# Reading a helical surface: an antibody against a Zn-ribbon domain protein

The target is a DUF2116 family Zn-ribbon domain-containing protein from Pseudomonas; the sequence may be one domain of it.

Target sequence: MTTDNKHCVCAVCSADISGKRSDALTCSDRCRAKQSRKNKQQSVLVSIRVPLLTYTNMVIAAMKAKSNGVNEHLKSIVMEKFK

The surface in question is mostly helical. L52, L53, V59, I60, M63 and V70 offer nonpolar contacts, Y55 adds an aromatic ring, and T56, N57 and N71 are polar. K64 lies on a helix too, while K66, S67 and N68 sit in a loop. So a binder meets greasy patches edged with polar groups and positive charge.

The binder is an antibody Fv. H: marks its heavy chain and L: its light chain; residues without a prefix belong to the target. Numbering runs sequentially along each chain.

Starting binder: VH: QVQLVQSGAEVKKPGASVKLSCKASGYTFTDYIIHWVRQAPGQSLEWLGWIFPSDGDTQYSQKFQDRVTITRDTSARTSYMELSSLRSGDTAVYFCARDKHKYGSFAFHYWGKGTLVTVSS VL: DIQMTQSPDSLAVSLGERATINCKSSQSAYEENLDLYLVAWYQQKPGQPPKVLIYWGSTRASGVPDRFSASGSGTDFTLTISSLQAADVAVYYCHQLHGGIFTFGQGTKVEIK

Backbone model:
């Protein structure tokens, strides 16, 4: 018997799953597949403001790195730094 | 005042190499990219490549990357462009050029007067 | 390989009339964080190096008369001379930066009709 403070609902559709194994997160294979697609698409937009002169230096850095632009080059730096 | 002084005209035979110079004055040489551009008589401008003088890093046009080498000597405040395996189609005026600002308009505001290279058999 | 194609190859325009030069690129030079294009226009007269007219797509260089203007979006760019003068007889080149590579168009010769 589960305790009163454990609410077991499907992470996708909110259907009651309290009768399933304690490690269940979704009510069905369909909802499990939907959750997996959501997780793979997770991303966060980070916005910063820099002086114009700093930005044009970032363009030069992207040129030196043979990158397809500032955004691609910045992403590669961030991904490397925080991997 | 910014000046880019280029070496004198050259006459070469097919198969030879040529090394041209571009001496900079009136600014901090290591702070600005130097570009090399050529123009055959009556023809369009062709960008050959750039060099960043502080570290010597370069990028070349795909058309010329197998034959062009751009270098610099920071103590001489001079960039060099070497073109190998010359052919008659390499007859052109070769320019060096620089952007307006260290932080870039990404257009070439300063130009040398150009060096004529003639390739003839 | 980036290509810039100008049209027309040559153009004859009466004094005081509008001259329009088009340039099409195989790759966009859009710099989204500045909301502008890294495109420039040059004027070249015989025996001289090129002279910058426009940079950043539409910014007029110092000393360039108001009759020169440029616009464009995507891969299509235009230089306009609103009232052609004798001093404007020259060859005009478009130019872009993309991926660390600078590319010139083939040029457009402008003459007086």
């Amino acid at each position: 018997m589960t305790t009163d403070n454990k609410h077991c609902v499907c992470a996708v559709c909110s259907a009651d799953i309290s009768g399933k194994r304690s490690d269940a997160l979704t009510c069905s294979d369909r909802c499990r597949a939907k959750q997996s697609r959501k997780n793979k698409q997770q991303s966060v937009l980070v916005s910063i403001r820099v002086p114009l002169l700093t930005y044009t230096n970032m363009v030069i850095a992207a040129m030196k790195a043979k990158s397809n632009g500032v955004n691609e080059h910045l992403k590669s730096i961030v991904m490397e730094k925080f991997k | 005042q910014v000046q880019l002084v280029q070496s004198g005209a050259e006459v070469k035979k097919p198969g030879a190499s040529v090394k041209l110079s571009c001496k900079a004055s009136g600014y901090t040489f290591t702070d600005y990219i130097i570009h090399w551009v050529r123009q055959a008589p009556g023809q369009s401008l062709e960008w050959l490549g750039w060099i960043f003088p502080s570290d010597g890093d370069t990028q070349y046009s795909q058309k010329f990357q197998d034959r062009v080498t751009i270098t610099r000597d920071t103590s001489a405040r001079t960039s060099y462009m070497e073109l190998s395996s010359l052919r008659s189609g390499d007859t052109a005026v070769y320019f060096c050029a620089r952007d307006k600002h260290k932080y870039g308009s990404f257009a070439f505001h300063y130009w040398g007067k150009g060096t004529l290279v003639t390739v003839s058999s | 390989d980036i290509q810039m194609t100008q049209s027309p190859d040559s153009l004859a325009v009466s004094l005081g009339e509008r001259a329009t030069i088009n340039c099409k690129s195989s790759q966009s030079a859009y710099e989204e964080n500045l909301d502008l294009y890294l495109v420039a226009w040059y004027q070249q007269k015989p025996g001289q190096p090129p002279k910058v007219l426009i940079y950043w797509g539409s910014t007029r260089a110092s000393g360039v008369p108001d009759r020169f203007s440029a616009s464009g979006s995507g891969t299509d760019f235009t230089l306009t001379i609103s009232s052609l003068q004798a001093a404007d007889v020259a060859v005009y080149y478009c130019h872009q930066l993309h991926g660390g590579i600078f590319t010139f168009g083939q040029g457009t010769k402008v003459e007086i009709k």

Structures and verdicts alike are computed here; no experiment stands behind any of them. The starting binder has no reliably modelled position on the target. Each design below is compared with the working design, the best so far.

## CDR loops of both chains

Take H:T58V in CDR-H2, L:N33T in CDR-L1 and L:F102A in CDR-L3 together: keep or toss, binding-wise? Toss; binding is predicted to worsen. The substitutions trim a polar group from H:T58, swap one polar side chain for another at L:33, and remove a large aromatic ring at L:102. Neither version is placed reliably against the target, so contacts cannot explain the result. The working design stays as it was.

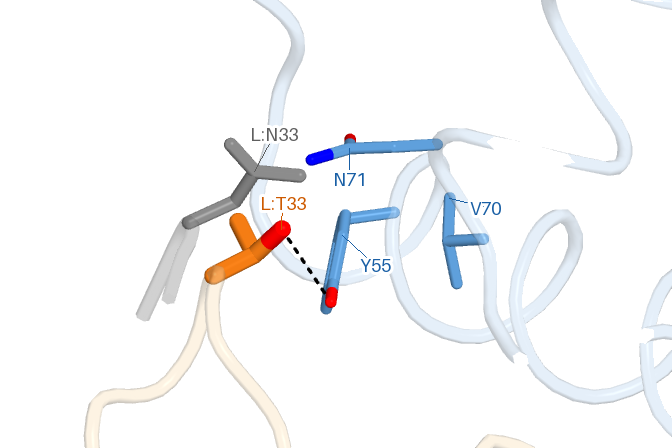
Close-up of L:N33T, old side chain in gray and new one in orange, with target residues Y55, V70 and N71 in blue. These views use one predicted model apiece and draw its polar contacts as dashes; the text counts only contacts that most of the models share.

How would you characterise the effect of H:Y103W and H:G104D in CDR-H3, joined by L:G100H in CDR-L3, on binding to the target? Neutral: predicted binding is about the same. One aromatic residue replaces another, and two glycines gain side chains, one of them acidic. Again there is no dependable placement before or after, so the contacts offer no reason. The substitutions are not carried forward.

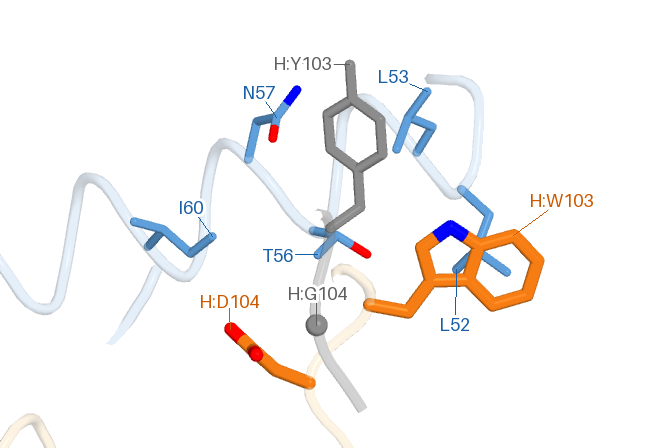
Close-up of H:Y103W and H:G104D, with target residues L52, L53, T56, N57 and I60.

## CDR-H3 and its light-chain neighbours

Now H:K102E, alone, in CDR-H3. Would you tag it better, worse or tie? Better, and by a large margin, in the predictions. The complex now has a confident modelled position, although H:E102 itself only grazes L53. Direct contact therefore explains little. A plausible inference is charge: the substitution replaces a positive side chain with a negative one, which should suit a surface containing K64 and K66. This becomes the working design.

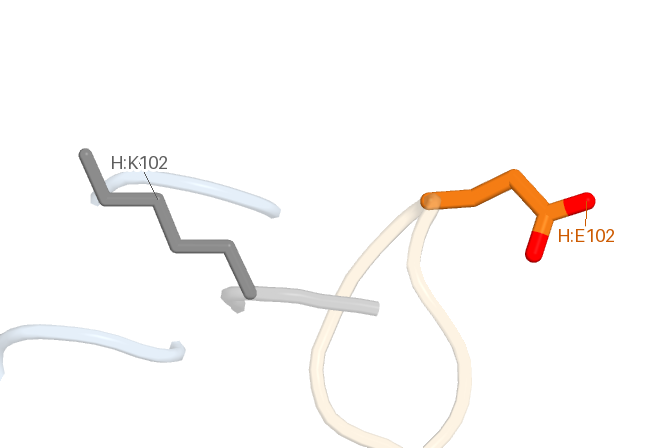
Close-up of H:K102E, with the old binder laid onto the new pose and no target residue close enough to be drawn.

Next, H:H101R in CDR-H3 comes with L:E31D in CDR-L1: keep or toss, binding-wise? Keep; binding is predicted to improve. H:H101 has no lasting contact with the target, whereas H:R101 hydrogen-bonds to T56 and N57 and lies against T56 and I60. L:31 keeps its hydrogen bond and its contact with Y55 in either acidic form. Nearby, H:I33 and L:L97 now meet M63 and H:Q59 meets K66, while L:W56 leaves L52. Arginine's long polar side chain probably suits T56 and N57, but the pair is not separated, so the credit is shared. Both substitutions enter the working design.

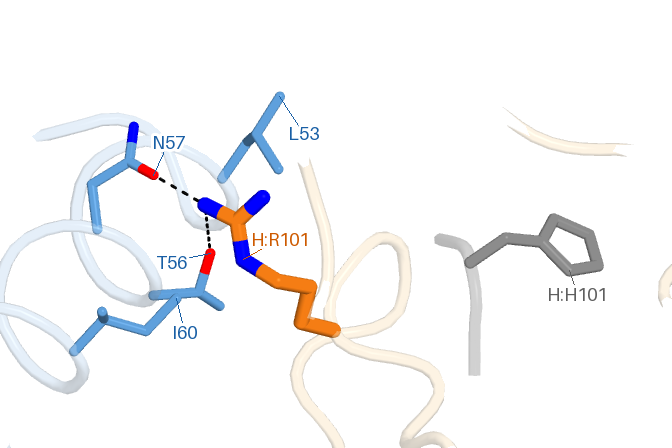
Close-up of H:H101R, with the old binder laid onto the new pose and target residues L53, T56, N57 and I60.

What is the effect of H:F106Y in CDR-H3 plus L:L34G in CDR-L1 on binding to the target? Unfavourable: predicted binding suffers badly. H:F106 sits against T56, V59 and I60, and L:L34 against Y55. After the change, the side chain of H:Y106 hydrogen-bonds to the backbone of V59 and V70 and touches V59, M63 and G69, while L:G34 only brushes N71.

The whole binder shifts. H:R101 loses its hydrogen bond to N57 but reaches V59, H:E102 moves against T56, and L:D31 trades Y55 for a hydrogen bond to N71. New hydrogen bonds evidently do not rescue the prediction. Lost nonpolar contact at L:34 may contribute, though the two substitutions cannot be told apart. The working design is unchanged.

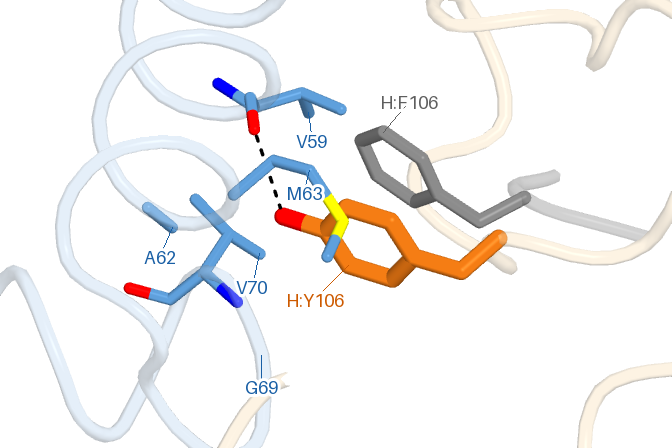
Close-up of H:F106Y, with the old binder laid onto the new pose and target residues V59, A62, M63, G69 and V70.

## CDR-H2 and the light-chain loops

Consider H:D57F in CDR-H2, L:D31N in CDR-L1 and L:L97Y in CDR-L3. Better, worse or tie? Worse, by a wide margin in the predictions. In the working design H:D57 lies along K64, L:D31 hydrogen-bonds to Y55 and rests against it, and L:L97 meets M63. With all three replaced, the model no longer places the binder with confidence, so no new contacts can be trusted. Losing the negative charge at L:31 may hurt, but this trio cannot isolate it. None of the three is kept.

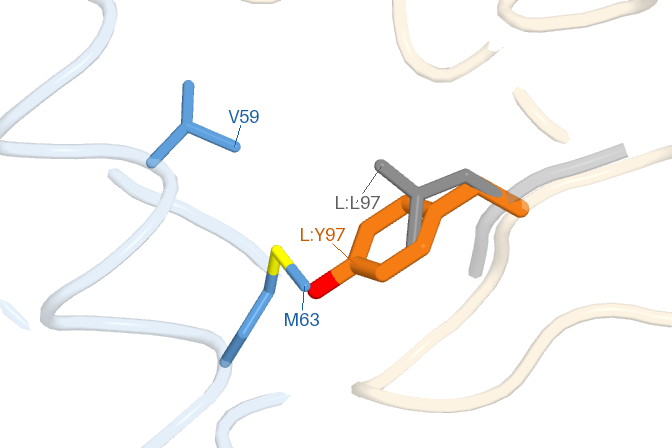
Close-up of L:L97Y, with the variant laid onto the earlier design's pose and target residues V59 and M63.

H:F52I and H:T58N both fall in CDR-H2. Keep or toss, binding-wise? Either; binding is predicted to be about the same. H:I52 preserves the contacts of H:F52 with I60 and K64, and H:58 has no steady contact in either form. Elsewhere, H:Y103 and L:W56 reach L52, and the backbone of H:G104 hydrogen-bonds to T56. Against that, H:I33 leaves M63, H:Q59 leaves K66, and H:R101 loses its hydrogen bond to T56. At H:52, a different nonpolar side chain appears to do much the same job. The working design keeps its original residues.

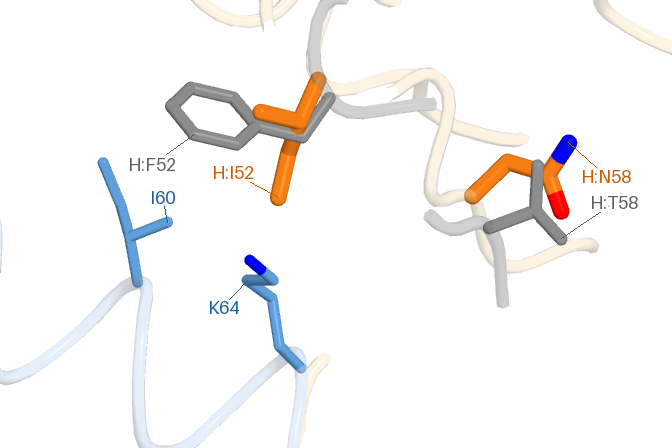
Close-up of H:F52I and H:T58N, with target residues I60 and K64.

How would you characterise H:F52L in CDR-H2, L:D31N in CDR-L1 and L:G100K in CDR-L3 for binding to the target? Unfavourable: binding is predicted to suffer severely. Before the change, H:F52 touches I60 and K64, L:D31 engages Y55, and L:G100 just reaches M63 and S67. Afterwards, confidence in the placement is gone. Both light-chain substitutions make the binder more positive, which may be unwelcome near K64 and K66. The individual contributions remain unresolved, and the set is dropped.

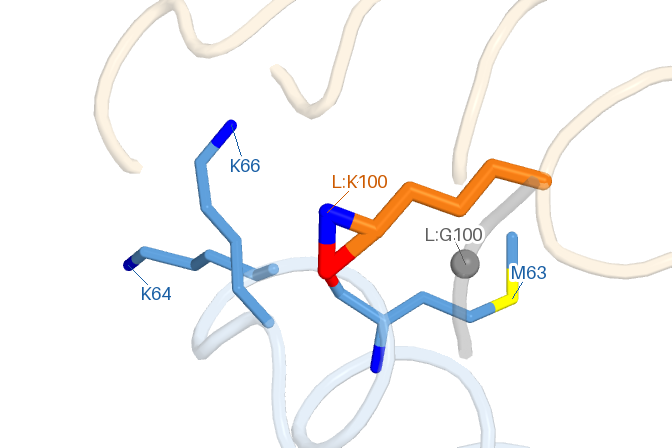
Close-up of L:G100K, with target residues M63, K64 and K66.

Now combine H:D57Q in CDR-H2, H:Y103M in CDR-H3 and L:L34D in CDR-L1. Better, worse or tie? Worse, again by a large predicted margin. H:D57 starts against K64, H:Y103 lightly meets L52, and L:L34 lies against Y55. The altered binder has no trustworthy position. Putting a charge at L:34, where a nonpolar side chain meets an aromatic ring, is a plausible problem, but not an isolated one. The working design stands.

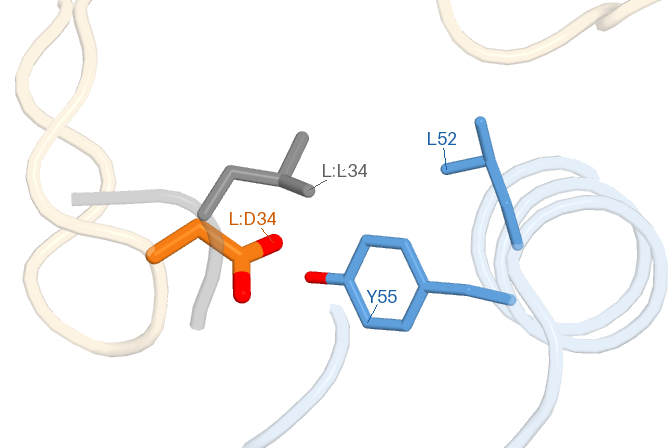
Close-up of L:L34D, with the variant laid onto the earlier design's pose and target residues L52 and Y55.

## CDR-L1 and CDR-L3 across the helix

With H:S54E in CDR-H2 and L:L36V and L:L38F in CDR-L1, is it keep or toss, binding-wise? Keep; predicted binding improves. Neither H:54 nor L:36 has a steady target contact before or after. L:38 does change: leucine makes no lasting contact, while phenylalanine rests against V59. A larger nonpolar side chain there plausibly helps, but the other two substitutions may matter too. All three join the working design.

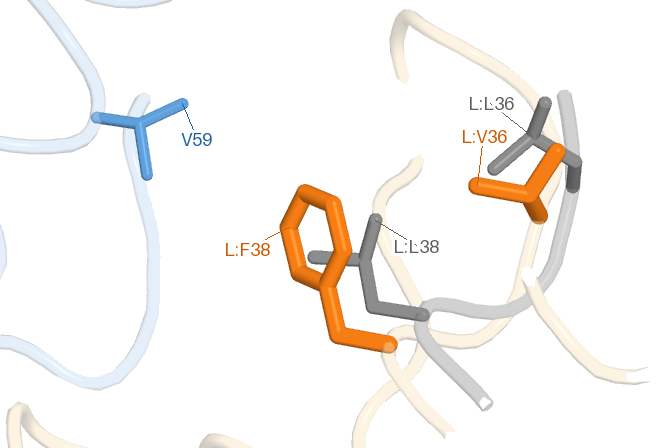
Close-up of L:L38F and L:L36V, with target residue V59.

What does L:L97F, a single substitution in CDR-L3, do to binding to the target? Unfavourable: binding is predicted to worsen. L:L97 touches M63; L:F97 touches both V59 and M63, and L:W56 gains L52. Yet H:F52 loses I60, H:Q59 loses K66, and H:R101 loses its hydrogen bond to T56. The bulkier ring may gain local contact at the expense of the wider fit. Leucine stays.

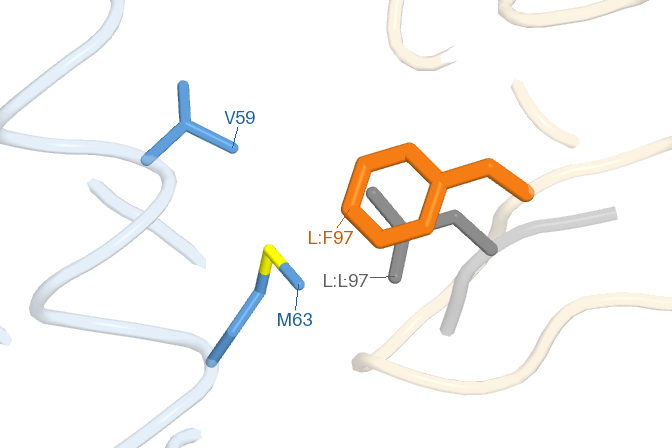
Close-up of L:L97F, with target residues V59 and M63.

Try H:G104S in CDR-H3 with L:D31F and L:F38G in CDR-L1. Better, worse or tie? Worse, and far so in the predictions. H:G104 merely skims L52 and T56, whereas H:S104 lies against L52 and hydrogen-bonds to T56. On the light chain, L:F31 gives up Y55 for V59, and L:G38 abandons V59 altogether. H:I33 also loses I60 and M63. The lost light-chain contacts may outweigh the gain at H:104, though the trio hides each share. The working design is retained.

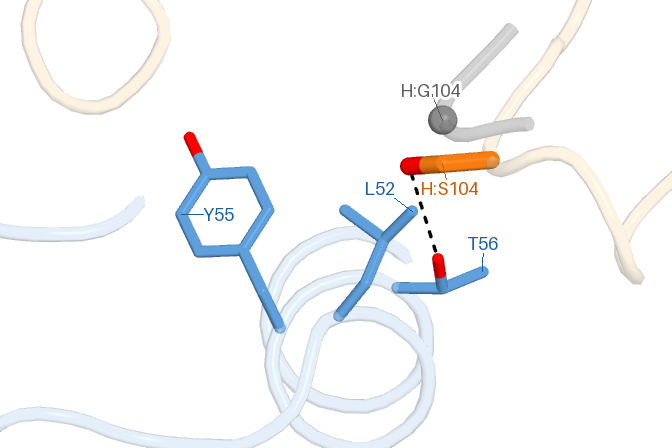
Close-up of H:G104S, with target residues L52, Y55 and T56.

## CDR-H2 and CDR-H3 along the helix

H:F52W and H:D57E in CDR-H2 are paired with L:L97H in CDR-L3: keep or toss, binding-wise? Either; predicted binding is about the same. H:W52 still meets I60 and K64, and H:E57 still lies by K64. L:H97 has only light contact with V59 and M63, and H:I33 loses M63. Keeping an aromatic at H:52 and an acid at H:57 preserves their main contacts, which may explain the small overall effect. These substitutions are not adopted.

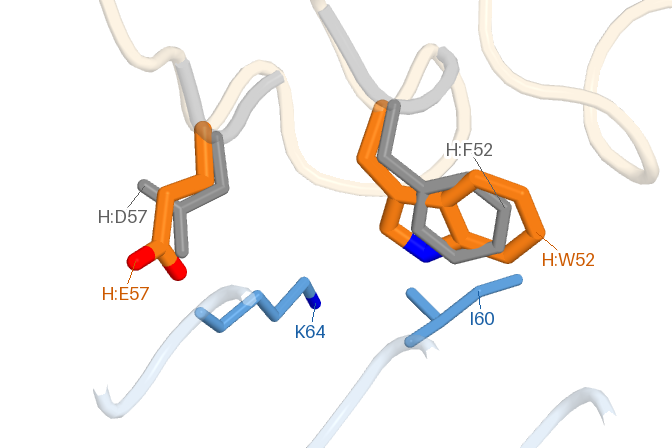
Close-up of H:F52W and H:D57E, with target residues I60 and K64.

How does H:Y103L in CDR-H3, made alone, affect binding to the target? Neutral: binding is predicted to be essentially unaltered. Both side chains make only slight contact with L52, so there is probably little here to lose. Tyrosine remains in the working design.

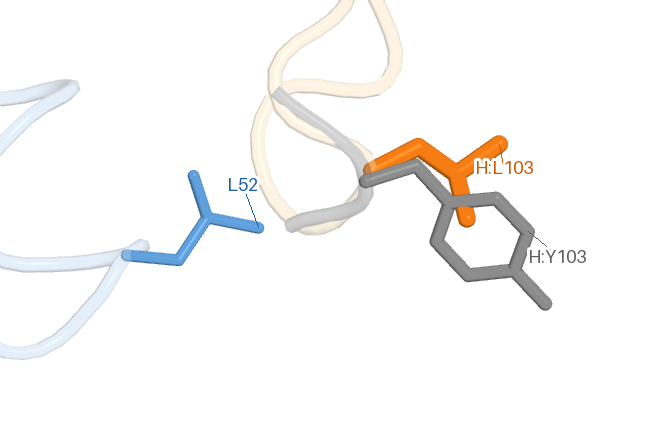
Close-up of H:Y103L, with target residue L52.

Consider H:D57A in CDR-H2, also alone. Better, worse or tie? Tie, according to the predictions. Aspartate and alanine both lie against K64, so this contact apparently does not depend on the acid's charge. Aspartate is retained.

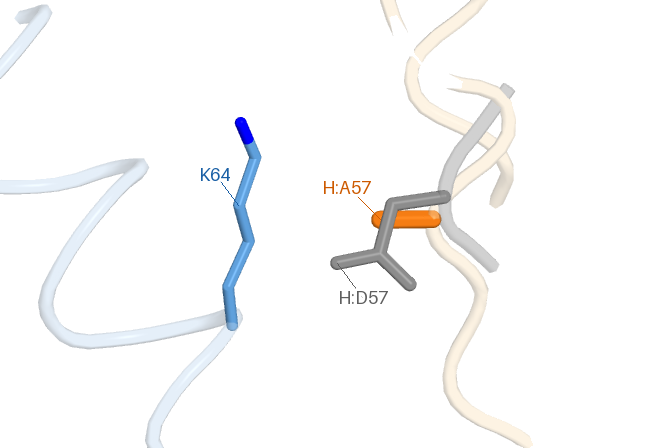
Close-up of H:D57A, with target residue K64.

Finally, H:F52L in CDR-H2, with nothing else changed: keep or toss, binding-wise? Either; binding is predicted to be about the same. H:L52 has weaker contact with I60 and K64 than phenylalanine does, and H:I33 loses M63. The model evidently tolerates the smaller nonpolar side chain. Phenylalanine stays.

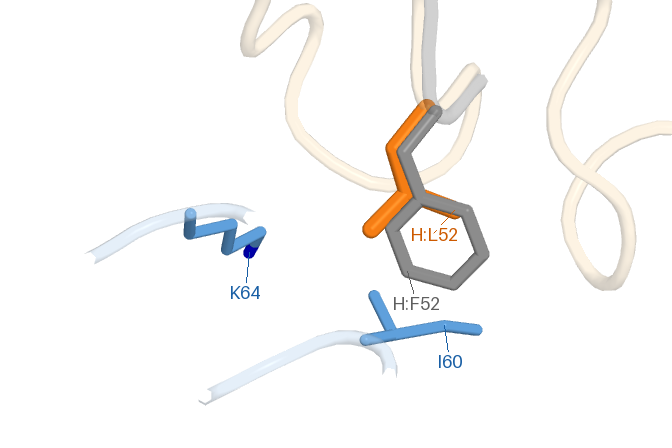
Close-up of H:F52L, with target residues I60 and K64.

The best design overall is therefore the one completed by H:S54E, L:L36V and L:L38F, on top of H:K102E, H:H101R and L:E31D. It is predicted to bind far better than the starting binder.

Final binder: VH: QVQLVQSGAEVKKPGASVKLSCKASGYTFTDYIIHWVRQAPGQSLEWLGWIFPEDGDTQYSQKFQDRVTITRDTSARTSYMELSSLRSGDTAVYFCARDKREYGSFAFHYWGKGTLVTVSS VL: DIQMTQSPDSLAVSLGERATINCKSSQSAYDENLDVYFVAWYQQKPGQPPKVLIYWGSTRASGVPDRFSASGSGTDFTLTISSLQAADVAVYYCHQLHGGIFTFGQGTKVEIK

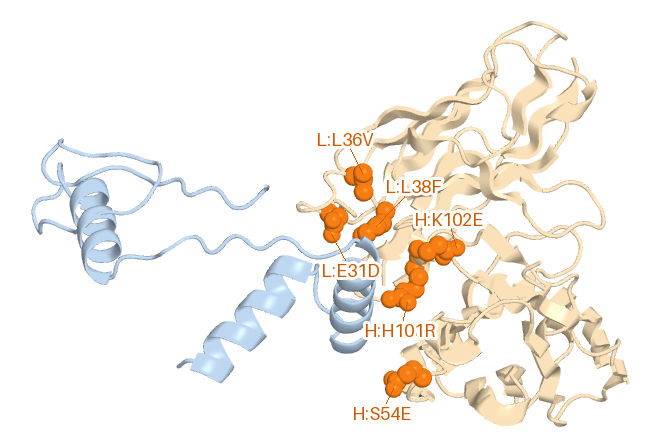
The whole final complex, target in pale blue and binder in pale orange, with side chains that differ from the start shown as orange spheres.

## What this target wants from a binder

The predictions favor nonpolar side chains over the helical surface. H:F106 covers T56, V59, I60 and M63; H:I33 meets I60 and M63; L:F38 meets V59; and L:F102 meets M63. At L:34, leucine against Y55 looks preferable to glycine or aspartate, though both alternatives were tried in company. L:97 favors leucine over phenylalanine, so more contact is not automatically better. H:52 is more forgiving: leucine alone is neutral, and isoleucine and tryptophan appear in neutral combinations.

Polar groups belong where they have partners. H:R101 serves T56 and N57, and L:N33 hydrogen-bonds to Y55 and N71. An acid at L:31 engages Y55; every design replacing L:D31 with asparagine or phenylalanine fares far worse, always alongside other substitutions.

Charge matters, but by position. Replacing lysine with glutamate at H:102 is the clearest single gain. H:D55 forms a salt bridge with K64, while H:D57 can become alanine without a predicted penalty. The predictions advise caution about adding positive charge near the lysines, removing nonpolar contacts with Y55 or V59, and enlarging L:97. Where substitutions came together, these remain leads to test separately.